Scientist: A phenylalanine on a helix marks this site, with two arginines along the same helical stretch and a glycine-containing loop alongside. The target is a DUF4326 domain-containing protein, and the binder is a nanobody.

Target sequence: MRLPIRIQRRRARGWRMPAHTKYVGRGSLYGNPYRVARSARELEEGGELVVASADEAVARYREWIEQTREGRFVASCAARNLWGLDLACWCKLDQPCHADVLLEIANPRGEDEFKNRYYRMWDRE

Starting nanobody: QVQLQESGGGLVQAGGSLRLSCAASGNIDGLPLMGWYRQAPGKEREFVAAIDIDGDTDYADSVKGRFTISRDNAKNTVYLQMNSLKPEDTAVYYCASLQYRYWGQGTQVTVSS

This is the structural model for those sequences.
């Protein structure tokens, strides 16, 4: 089995979500709350969730998911529910996207790392 | 863009129950992660419970087994059923969209001895 990958969701006629693929963009549980400003004014006035670049948006998502209670909740859902799935977002495949962070969380390297991360949420003893 | 309105707070004796509601309105694209925080006087705001759009939940250890969070996606409303209330549960309870940091105005819960 190949490793899961990012999928670019498209609006083109005839495009369908492939099998074994989960949408992780805005509106879903996994969406990045940080977004790139559309203008310099929005960047100045948009508050803490509006950032200057896609690289910053992804960096802020990684920080949020690792360091906040709500982010760790989303991370635990990703570990349980996204394992082995391709992840779709509107982002072009050659651009930074928070889906890469989710792929890392959901598909940890090594069986022992997966068991430790996943089973601590379900382990009785 | 999004308004959150809590209701259902009040005064209740220890051991009693209350049910809080949070109605969401405005531009609400399925608010994927909703929850409750609370703040007692002189203390920091603390996490109480969260629920995602699929119904998965998380609770602070101090409320597990006593509080239940639920949601009705058709009504864009989140509920917090609070049972076996203790004086330590006295606080202003805030509904929130946790990812996008929309907060309600809060509703007072007071648990008397």
């Amino acid at each position: 089995m190949r490793l899961p990958i990012r999928i670019q969701r498209r609006r083109a006629r005839g495009w369908r979500m492939p099998a074994h693929t989960k949408y992780v963009g805005r509106g879903s549980l996994y969406g990045n709350p940080y977004r790139v400003a559309r203008s310099a004014r929005e960047l100045e006035e948009g508050g803490e969730l509006v950032v200057a670049s896609a690289d910053e948006a992804v960096a802020r998502y990684r920080e949020w998911i690792e360091q906040t209670r709500e982010g760790r909740f989303v991370a635990s859902c990703a570990a349980r529910n996204l394992w082995g799935l391709d992840l779709a977002c509107w982002c072009k495949l050659d651009q930074p996207c928070h889906a890469d962070v989710l792929l890392e969380i959901a598909n940890p390297r090594g069986e022992d790392e997966f068991k430790n991360r996943y089973y601590r949420m379900w382990d009785r003893e | 863009q999004v308004q959150l309105q809590e209701s259902g707070g009040g005064l209740v004796q220890a051991g009693g129950s209350l049910r809080l509601s949070c109605a969401a309105s405005g531009n609400i694209d399925g608010l994927p992660l909703m929850g409750w925080y609370r703040q007692a006087p002189g203390k920091e705001r603390e996490f109480v419970a969260a629920i995602d759009i699929d119904g998965d939940t998380d609770y602070a250890d101090s409320v597990k087994g006593r509080f239940t969070i639920s949601r009705d996606n058709a009504k864009n409303t989140v509920y917090l059923q609070m049972n076996s209330l203790k004086p330590e549960d006295t606080a202003v309870y805030y509904c929130a969209s946790l990812q996008y940091r929309y907060w309600g105005q809060g509703t007072q819960v007071t648990v008397s001895s």

How do they meet?

Colleague: The structures and binding outcomes here all come from a prediction model, and none is measured. Numbering is sequential along each chain, with no antibody scheme. That phenylalanine is the target's F73. The nanobody's CDR2 and framework meet the helical stretch around it, while CDR1 and CDR3 reach the target's loop from R26 to P33. Each step makes one substitution in the template, our best design so far.

Scientist: Assume D29→G is introduced in CDR1. Is binding predicted to drop?

Colleague: Yes, it's predicted to drop. The binder's D29 only grazes the target's G27, yet the glycine variant has no reliable pose. So faint a contact hardly explains that; perhaps glycine makes CDR1 too flexible. We keep D29.

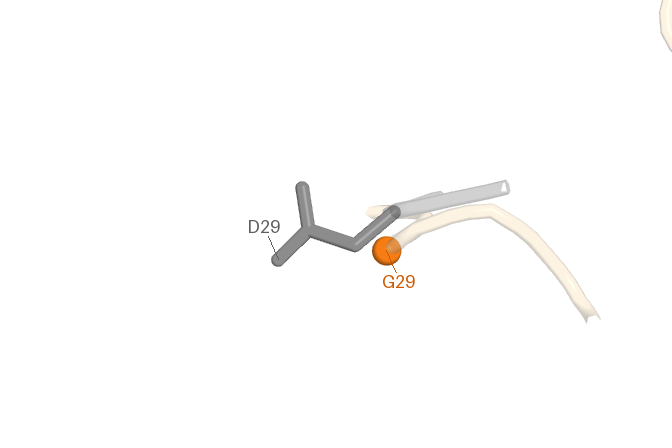
D29→G, with the old side chain gray and the new orange; target residues, blue in these close-ups, are too distant to appear here. In every panel, a dashed line is a polar contact in that particular model; the description keeps to bonds found in a majority of the models.

Scientist: Is Y100→T, in CDR3, deleterious?

Colleague: Yes, severely so in the prediction. The tyrosine lies against the target's R26 and P33, and with threonine the model cannot settle on a complex. Aromatic rings stack well on proline, and a short, branched side chain probably cannot cover that surface.

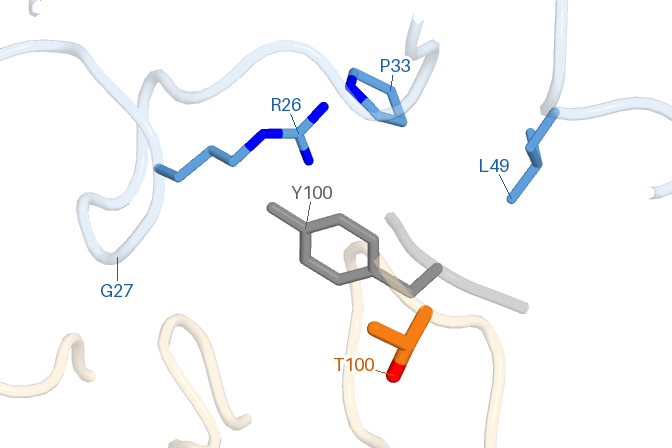
Y100→T with the target's R26, G27, P33 and L49.

Scientist: What happens to binding in the R101→G variant?

Colleague: It likely goes down. This CDR3 arginine forms a salt bridge with the target's E48, and glycine leaves the pose uncertain. The substitution removes a charge, removes a side chain and frees the backbone all at once, so this step cannot say which matters.

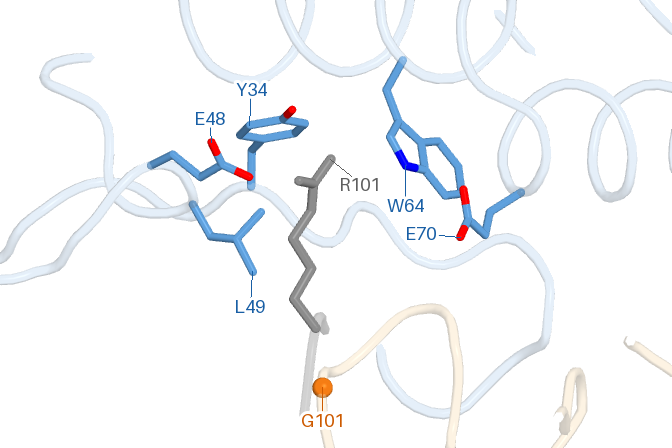
R101→G with the target's Y34, E48, L49, W64 and E70.

Scientist: Before I put P32→E on the order sheet, does it hurt binding?

Colleague: Yes, predicted binding suffers badly. This CDR1 proline rests on the target's S28 and L29, whereas glutamate yields no convincing complex. It probably costs the loop its stiffness while putting a charge beside a hydrophobic leucine.

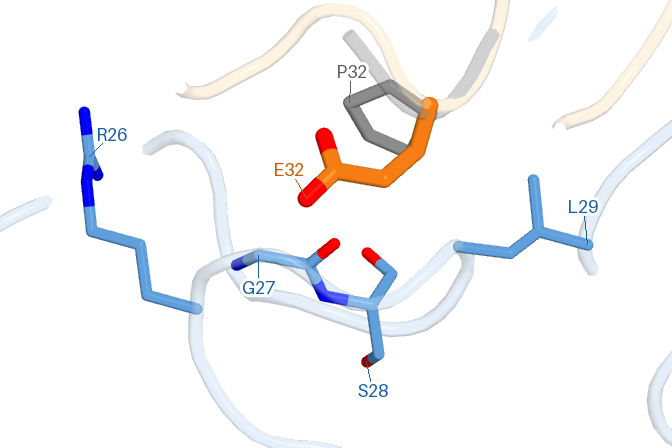
P32→E, laid onto the earlier pose, with the target's R26, G27, S28 and L29.

Scientist: After L33→T, next door, how well does the nanobody bind?

Colleague: Much less well, the model predicts. The leucine spans the target's L29, E70 and F73, touching both loop and helix. With threonine there is no dependable pose, plausibly because it is too short and polar to fill that space. The starting design remains the template.

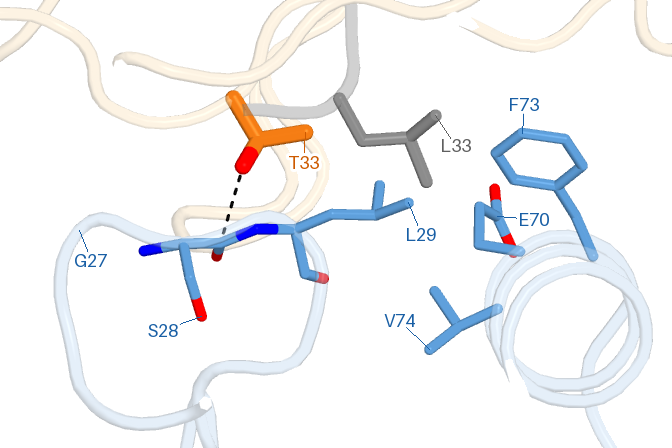
L33→T with the target's G27, S28, L29, E70, F73 and V74.

Scientist: Does G30→R, also in CDR1, leave binding intact?

Colleague: Yes, and it's predicted to improve it. The glycine has no consistent contact, while the arginine sits near the target's R26 and R35, where like charges ought to repel. Elsewhere, the binder's D29 settles against the target's G27, and the framework's Y37 loses its hydrogen bond to the target's E70. These contacts don't readily explain the gain, though replacing glycine may steady the loop. R30 joins the template.

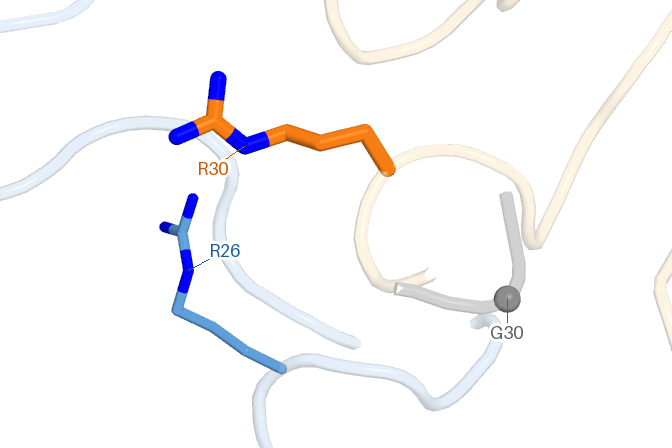
G30→R near the target's R26, with the old binder laid onto the new pose.

Scientist: Assume D58→L goes into CDR2. Is binding predicted to drop?

Colleague: Yes, sharply. The aspartate makes a salt bridge with the target's R69 and also leans on F73. The leucine variant has no trustworthy pose. Leucine might suit the ring, but it cannot pair with the arginine, which suggests that the charge matters here.

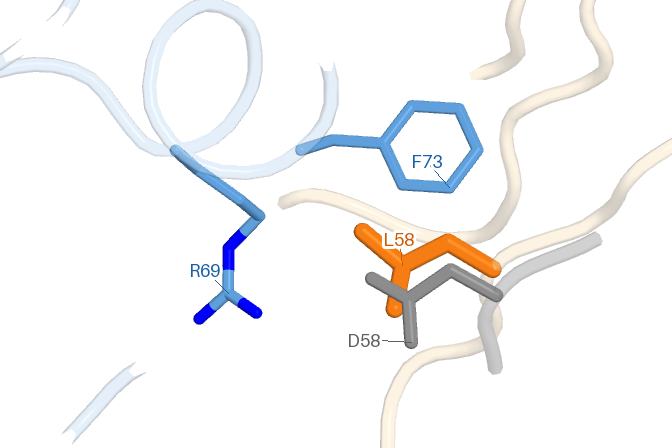
D58→L with the target's R69 and F73.

Scientist: Is Y100→S deleterious?

Colleague: Yes, it's predicted to be highly deleterious. In this template the tyrosine's packing partner is the target's P33, and serine leaves the complex unresolved. Like threonine, it keeps a hydroxyl, so that group on a short side chain seems no replacement for the ring.

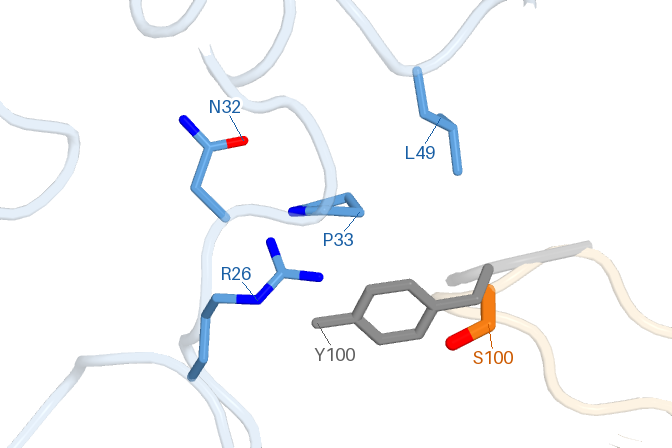
Y100→S, laid onto the earlier pose, with the target's R26, N32, P33 and L49.

Scientist: What happens in the Y100→D variant?

Colleague: Binding likely falls a long way. One might expect an acid to suit the target's nearby R26, but no reliable pose emerges. Aspartate presumably offers too little nonpolar surface to replace the tyrosine on P33. We keep Y100.

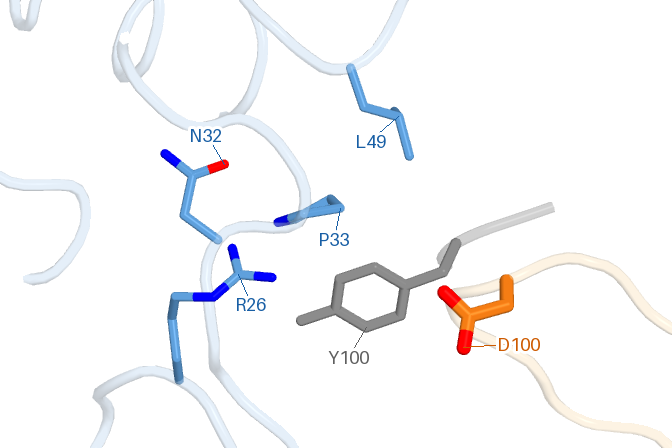
Y100→D with the target's R26, N32, P33 and L49.

Scientist: Before I order T57→I, in CDR2, tell me: does it hurt?

Colleague: No, it's actually predicted to help. Threonine and isoleucine both merely brush the target's F73, so the contacts don't account for the improvement. Any effect on the shape of CDR2 is conjecture. I57 is carried forward alongside R30.

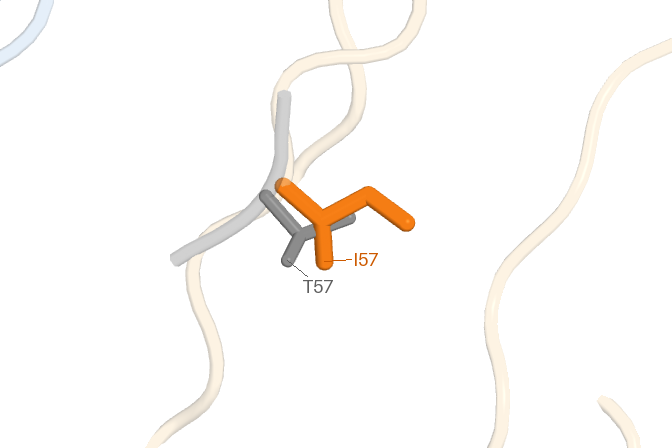
T57→I, with no target residue close enough to be drawn.

Scientist: After L33→I, how well does it bind?

Colleague: Probably far less well than before. The leucine's packing against the target's L29, E70 and F73 gives way to an uncertain pose. Isoleucine is just as large and hydrophobic, but like threonine it branches next to the backbone. I infer that this space needs leucine's shape as well as its greasiness.

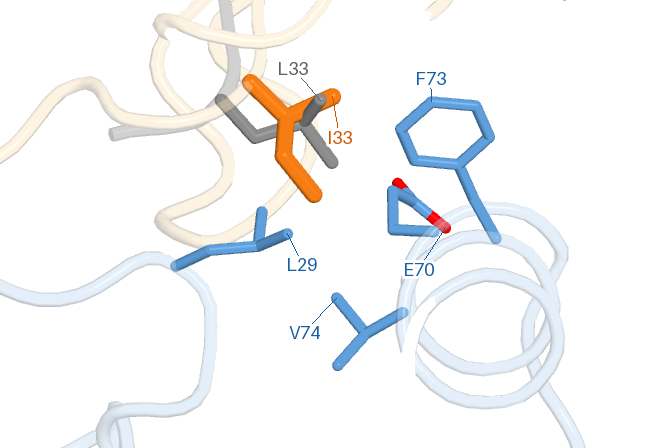
L33→I with the target's L29, E70, F73 and V74.

Scientist: Does Q99→T, in CDR3, leave binding intact?

Colleague: No, it greatly impairs predicted binding. The glutamine hydrogen-bonds to the backbone of the target's L29 and packs against W64. Threonine does neither and touches the target's P33 instead. It is also polar, but apparently lacks the reach to place a hydrogen bond on that backbone.

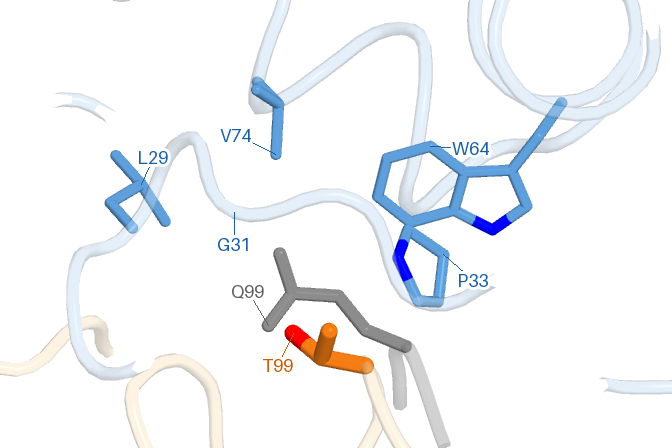
Q99→T with the target's L29, G31, P33, W64 and V74.

Scientist: Assume D52→W is introduced in CDR2. Is binding predicted to drop?

Colleague: Yes, steeply. The aspartate tucks against the target's L29 and F73. Those hydrophobic neighbors might seem to invite tryptophan, but the model finds no convincing placement for the variant. The large ring system probably doesn't fit.

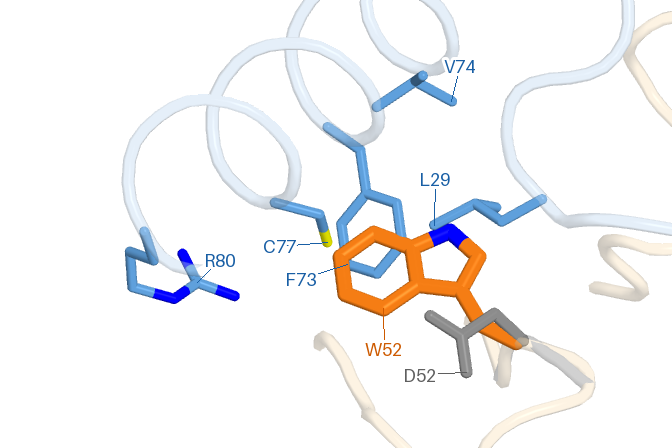
D52→W, laid onto the earlier pose, with the target's L29, F73, V74, C77 and R80.

Scientist: Is D52→T deleterious?

Colleague: No, it's predicted to be advantageous. Threonine keeps the contacts with the target's L29 and F73. The binder's A50 now meets F73 too, while its L33 loses contact with the target's E70. A small, uncharged side chain with a methyl group probably suits this hydrophobic spot better than a carboxylate, without tryptophan's bulk. T52 enters the template.

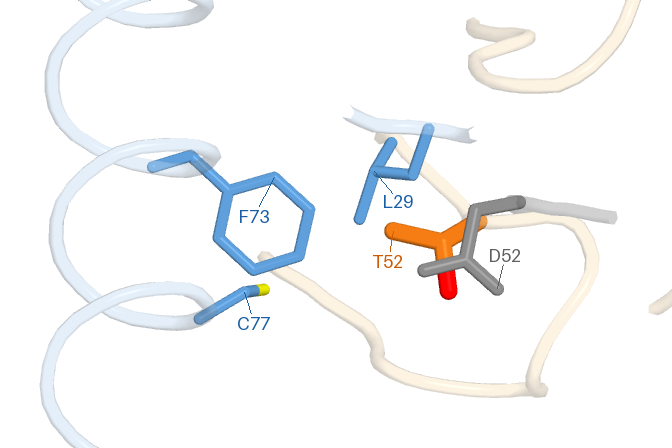
D52→T with the target's L29, F73 and C77.

Scientist: What happens to binding with Y100→W?

Colleague: It likely goes down. The tyrosine's contact with the target's P33 disappears, and tryptophan finds no lasting partner. The binder's R30 also moves away from the target's R26. The setback is milder than with the small residues, but being aromatic is apparently not enough: the ring has to fit. Tyrosine stays.

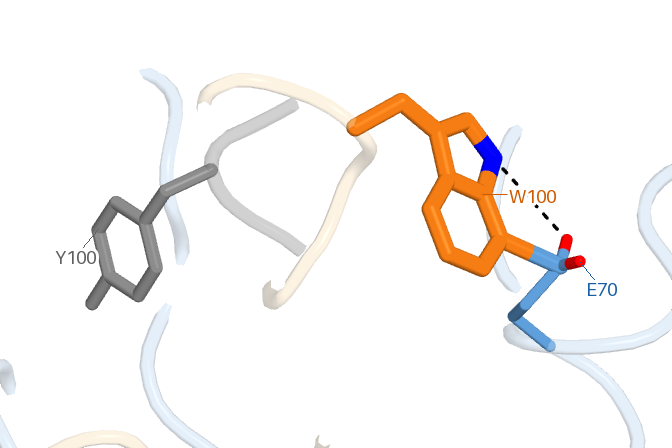
Y100→W with the target's E70, the old binder laid onto the new pose.

Scientist: Would R101→F hurt binding if I put it on the order sheet?

Colleague: No, it's predicted to be essentially neutral. Here the arginine hydrogen-bonds to the target's Y34, and both packs against E48 and forms a salt bridge with it. Phenylalanine gives all that up and rests on the target's L49. The new packing may compensate, or the polar contacts may be worth little. The template keeps R101.

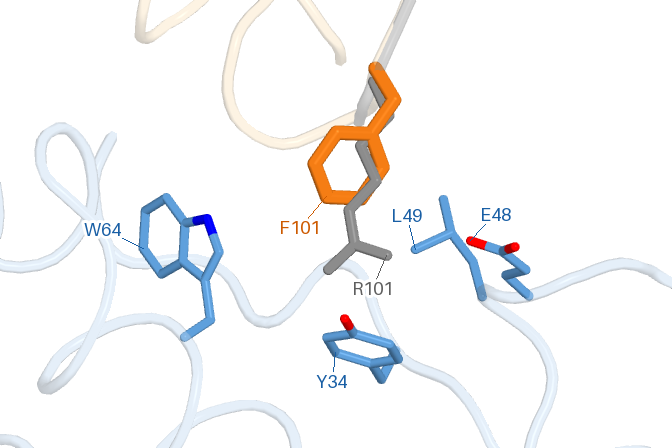
R101→F with the target's Y34, E48, L49 and W64.

Scientist: And after R101→E, how well does it bind?

Colleague: Probably about as well as before. Glutamate loses the arginine's contacts and puts a like charge near the target's E48, while the binder's R30 shifts away from the target's R26. Since even charge reversal is tolerated, the salt bridge looks dispensable. Glycine's cost may instead reflect a looser backbone, although that step uses an earlier template. R101 stays.

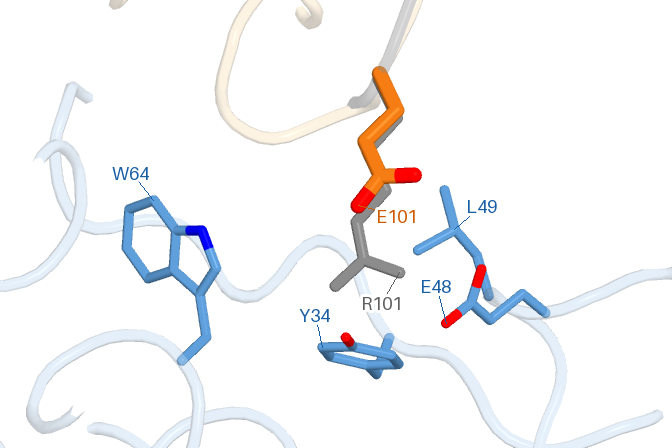
R101→E with the target's Y34, E48, L49 and W64.

Scientist: Does D29→N leave binding intact?

Colleague: Yes, predicted binding is essentially untouched. Asparagine sits against the target's G27 just as aspartate does. Taken with the glycine result, this suggests that a side chain helps here but needn't be charged. With nothing gained, we keep D29.

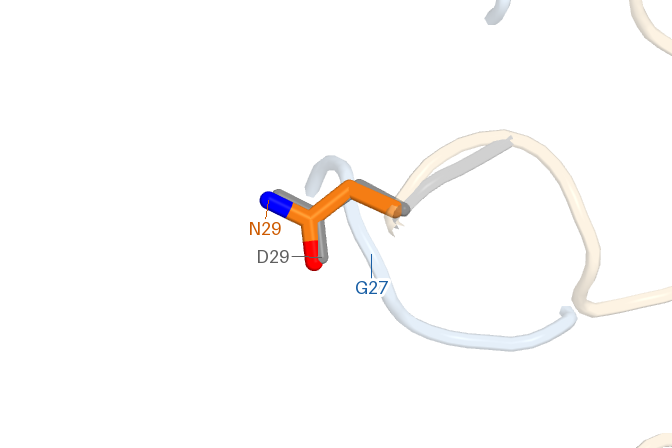
D29→N with the target's G27.

Scientist: Assume Q99→Y is introduced. Is binding predicted to drop?

Colleague: Yes, it's predicted to drop, though less than with threonine. Tyrosine packs against the target's L29, G31, P33 and W64, and trades the backbone hydrogen bond at L29 for one at G31. Meanwhile the binder's Y100 loses the target's P33, and its R30 leaves the target's R26. The ring seems to win its contacts at its neighbor's expense, so touching more of the target need not help. Q99 stays.

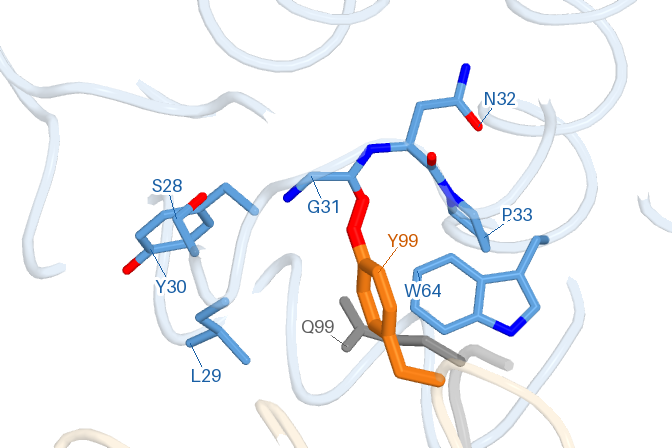
Q99→Y with the target's S28, L29, Y30, G31, N32, P33 and W64.

Scientist: Which design comes out best overall?

Colleague: The one carrying G30→R, D52→T and T57→I. It is predicted to bind far better than the starting nanobody, and its interface is modelled with confidence. In that model, the binder's L33 lies against the target's W64 and F73, and its Y37 again hydrogen-bonds to the target's E70.

Final nanobody: QVQLQESGGGLVQAGGSLRLSCAASGNIDRLPLMGWYRQAPGKEREFVAAITIDGDIDYADSVKGRFTISRDNAKNTVYLQMNSLKPEDTAVYYCASLQYRYWGQGTQVTVSS

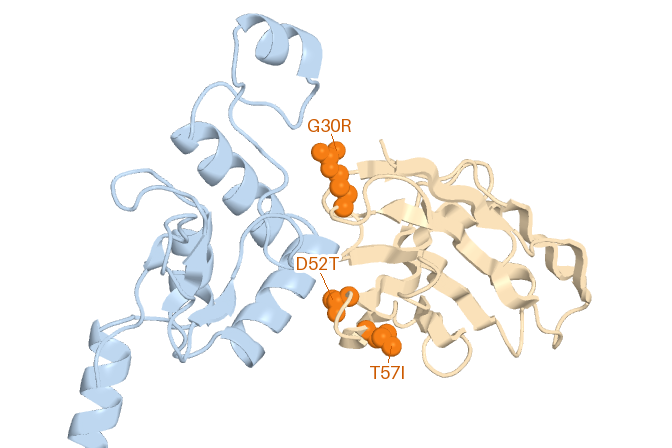
The final complex, with the target pale blue, the binder pale orange and the side chains that differ from the start as orange spheres.

Scientist: So what does this target want from a binder?

Colleague: The predictions favor a close fit around the target's L29 and F73: proline at binder position 32, leucine at 33 and a small, uncharged threonine at 52. Along the helix they favor acids facing the target's arginines, with the binder's D58 on R69 and D56 on R80, although only D58 is probed by substitution. In CDR3 they favor glutamine at 99, to reach the backbone of the target's L29, and tyrosine at 100, to cover its P33.

They also prefer arginine at 30 and isoleucine at 57, for reasons the contacts leave unclear. Binder positions 29 and 101 appear not to need their charges, but glycine fares worse at both. The other things to avoid, on these predictions, are glutamate at 32, branching next to the backbone at 33, great bulk at 52, losing the acid at 58, and either shrinking or enlarging the side chains at 99 and 100.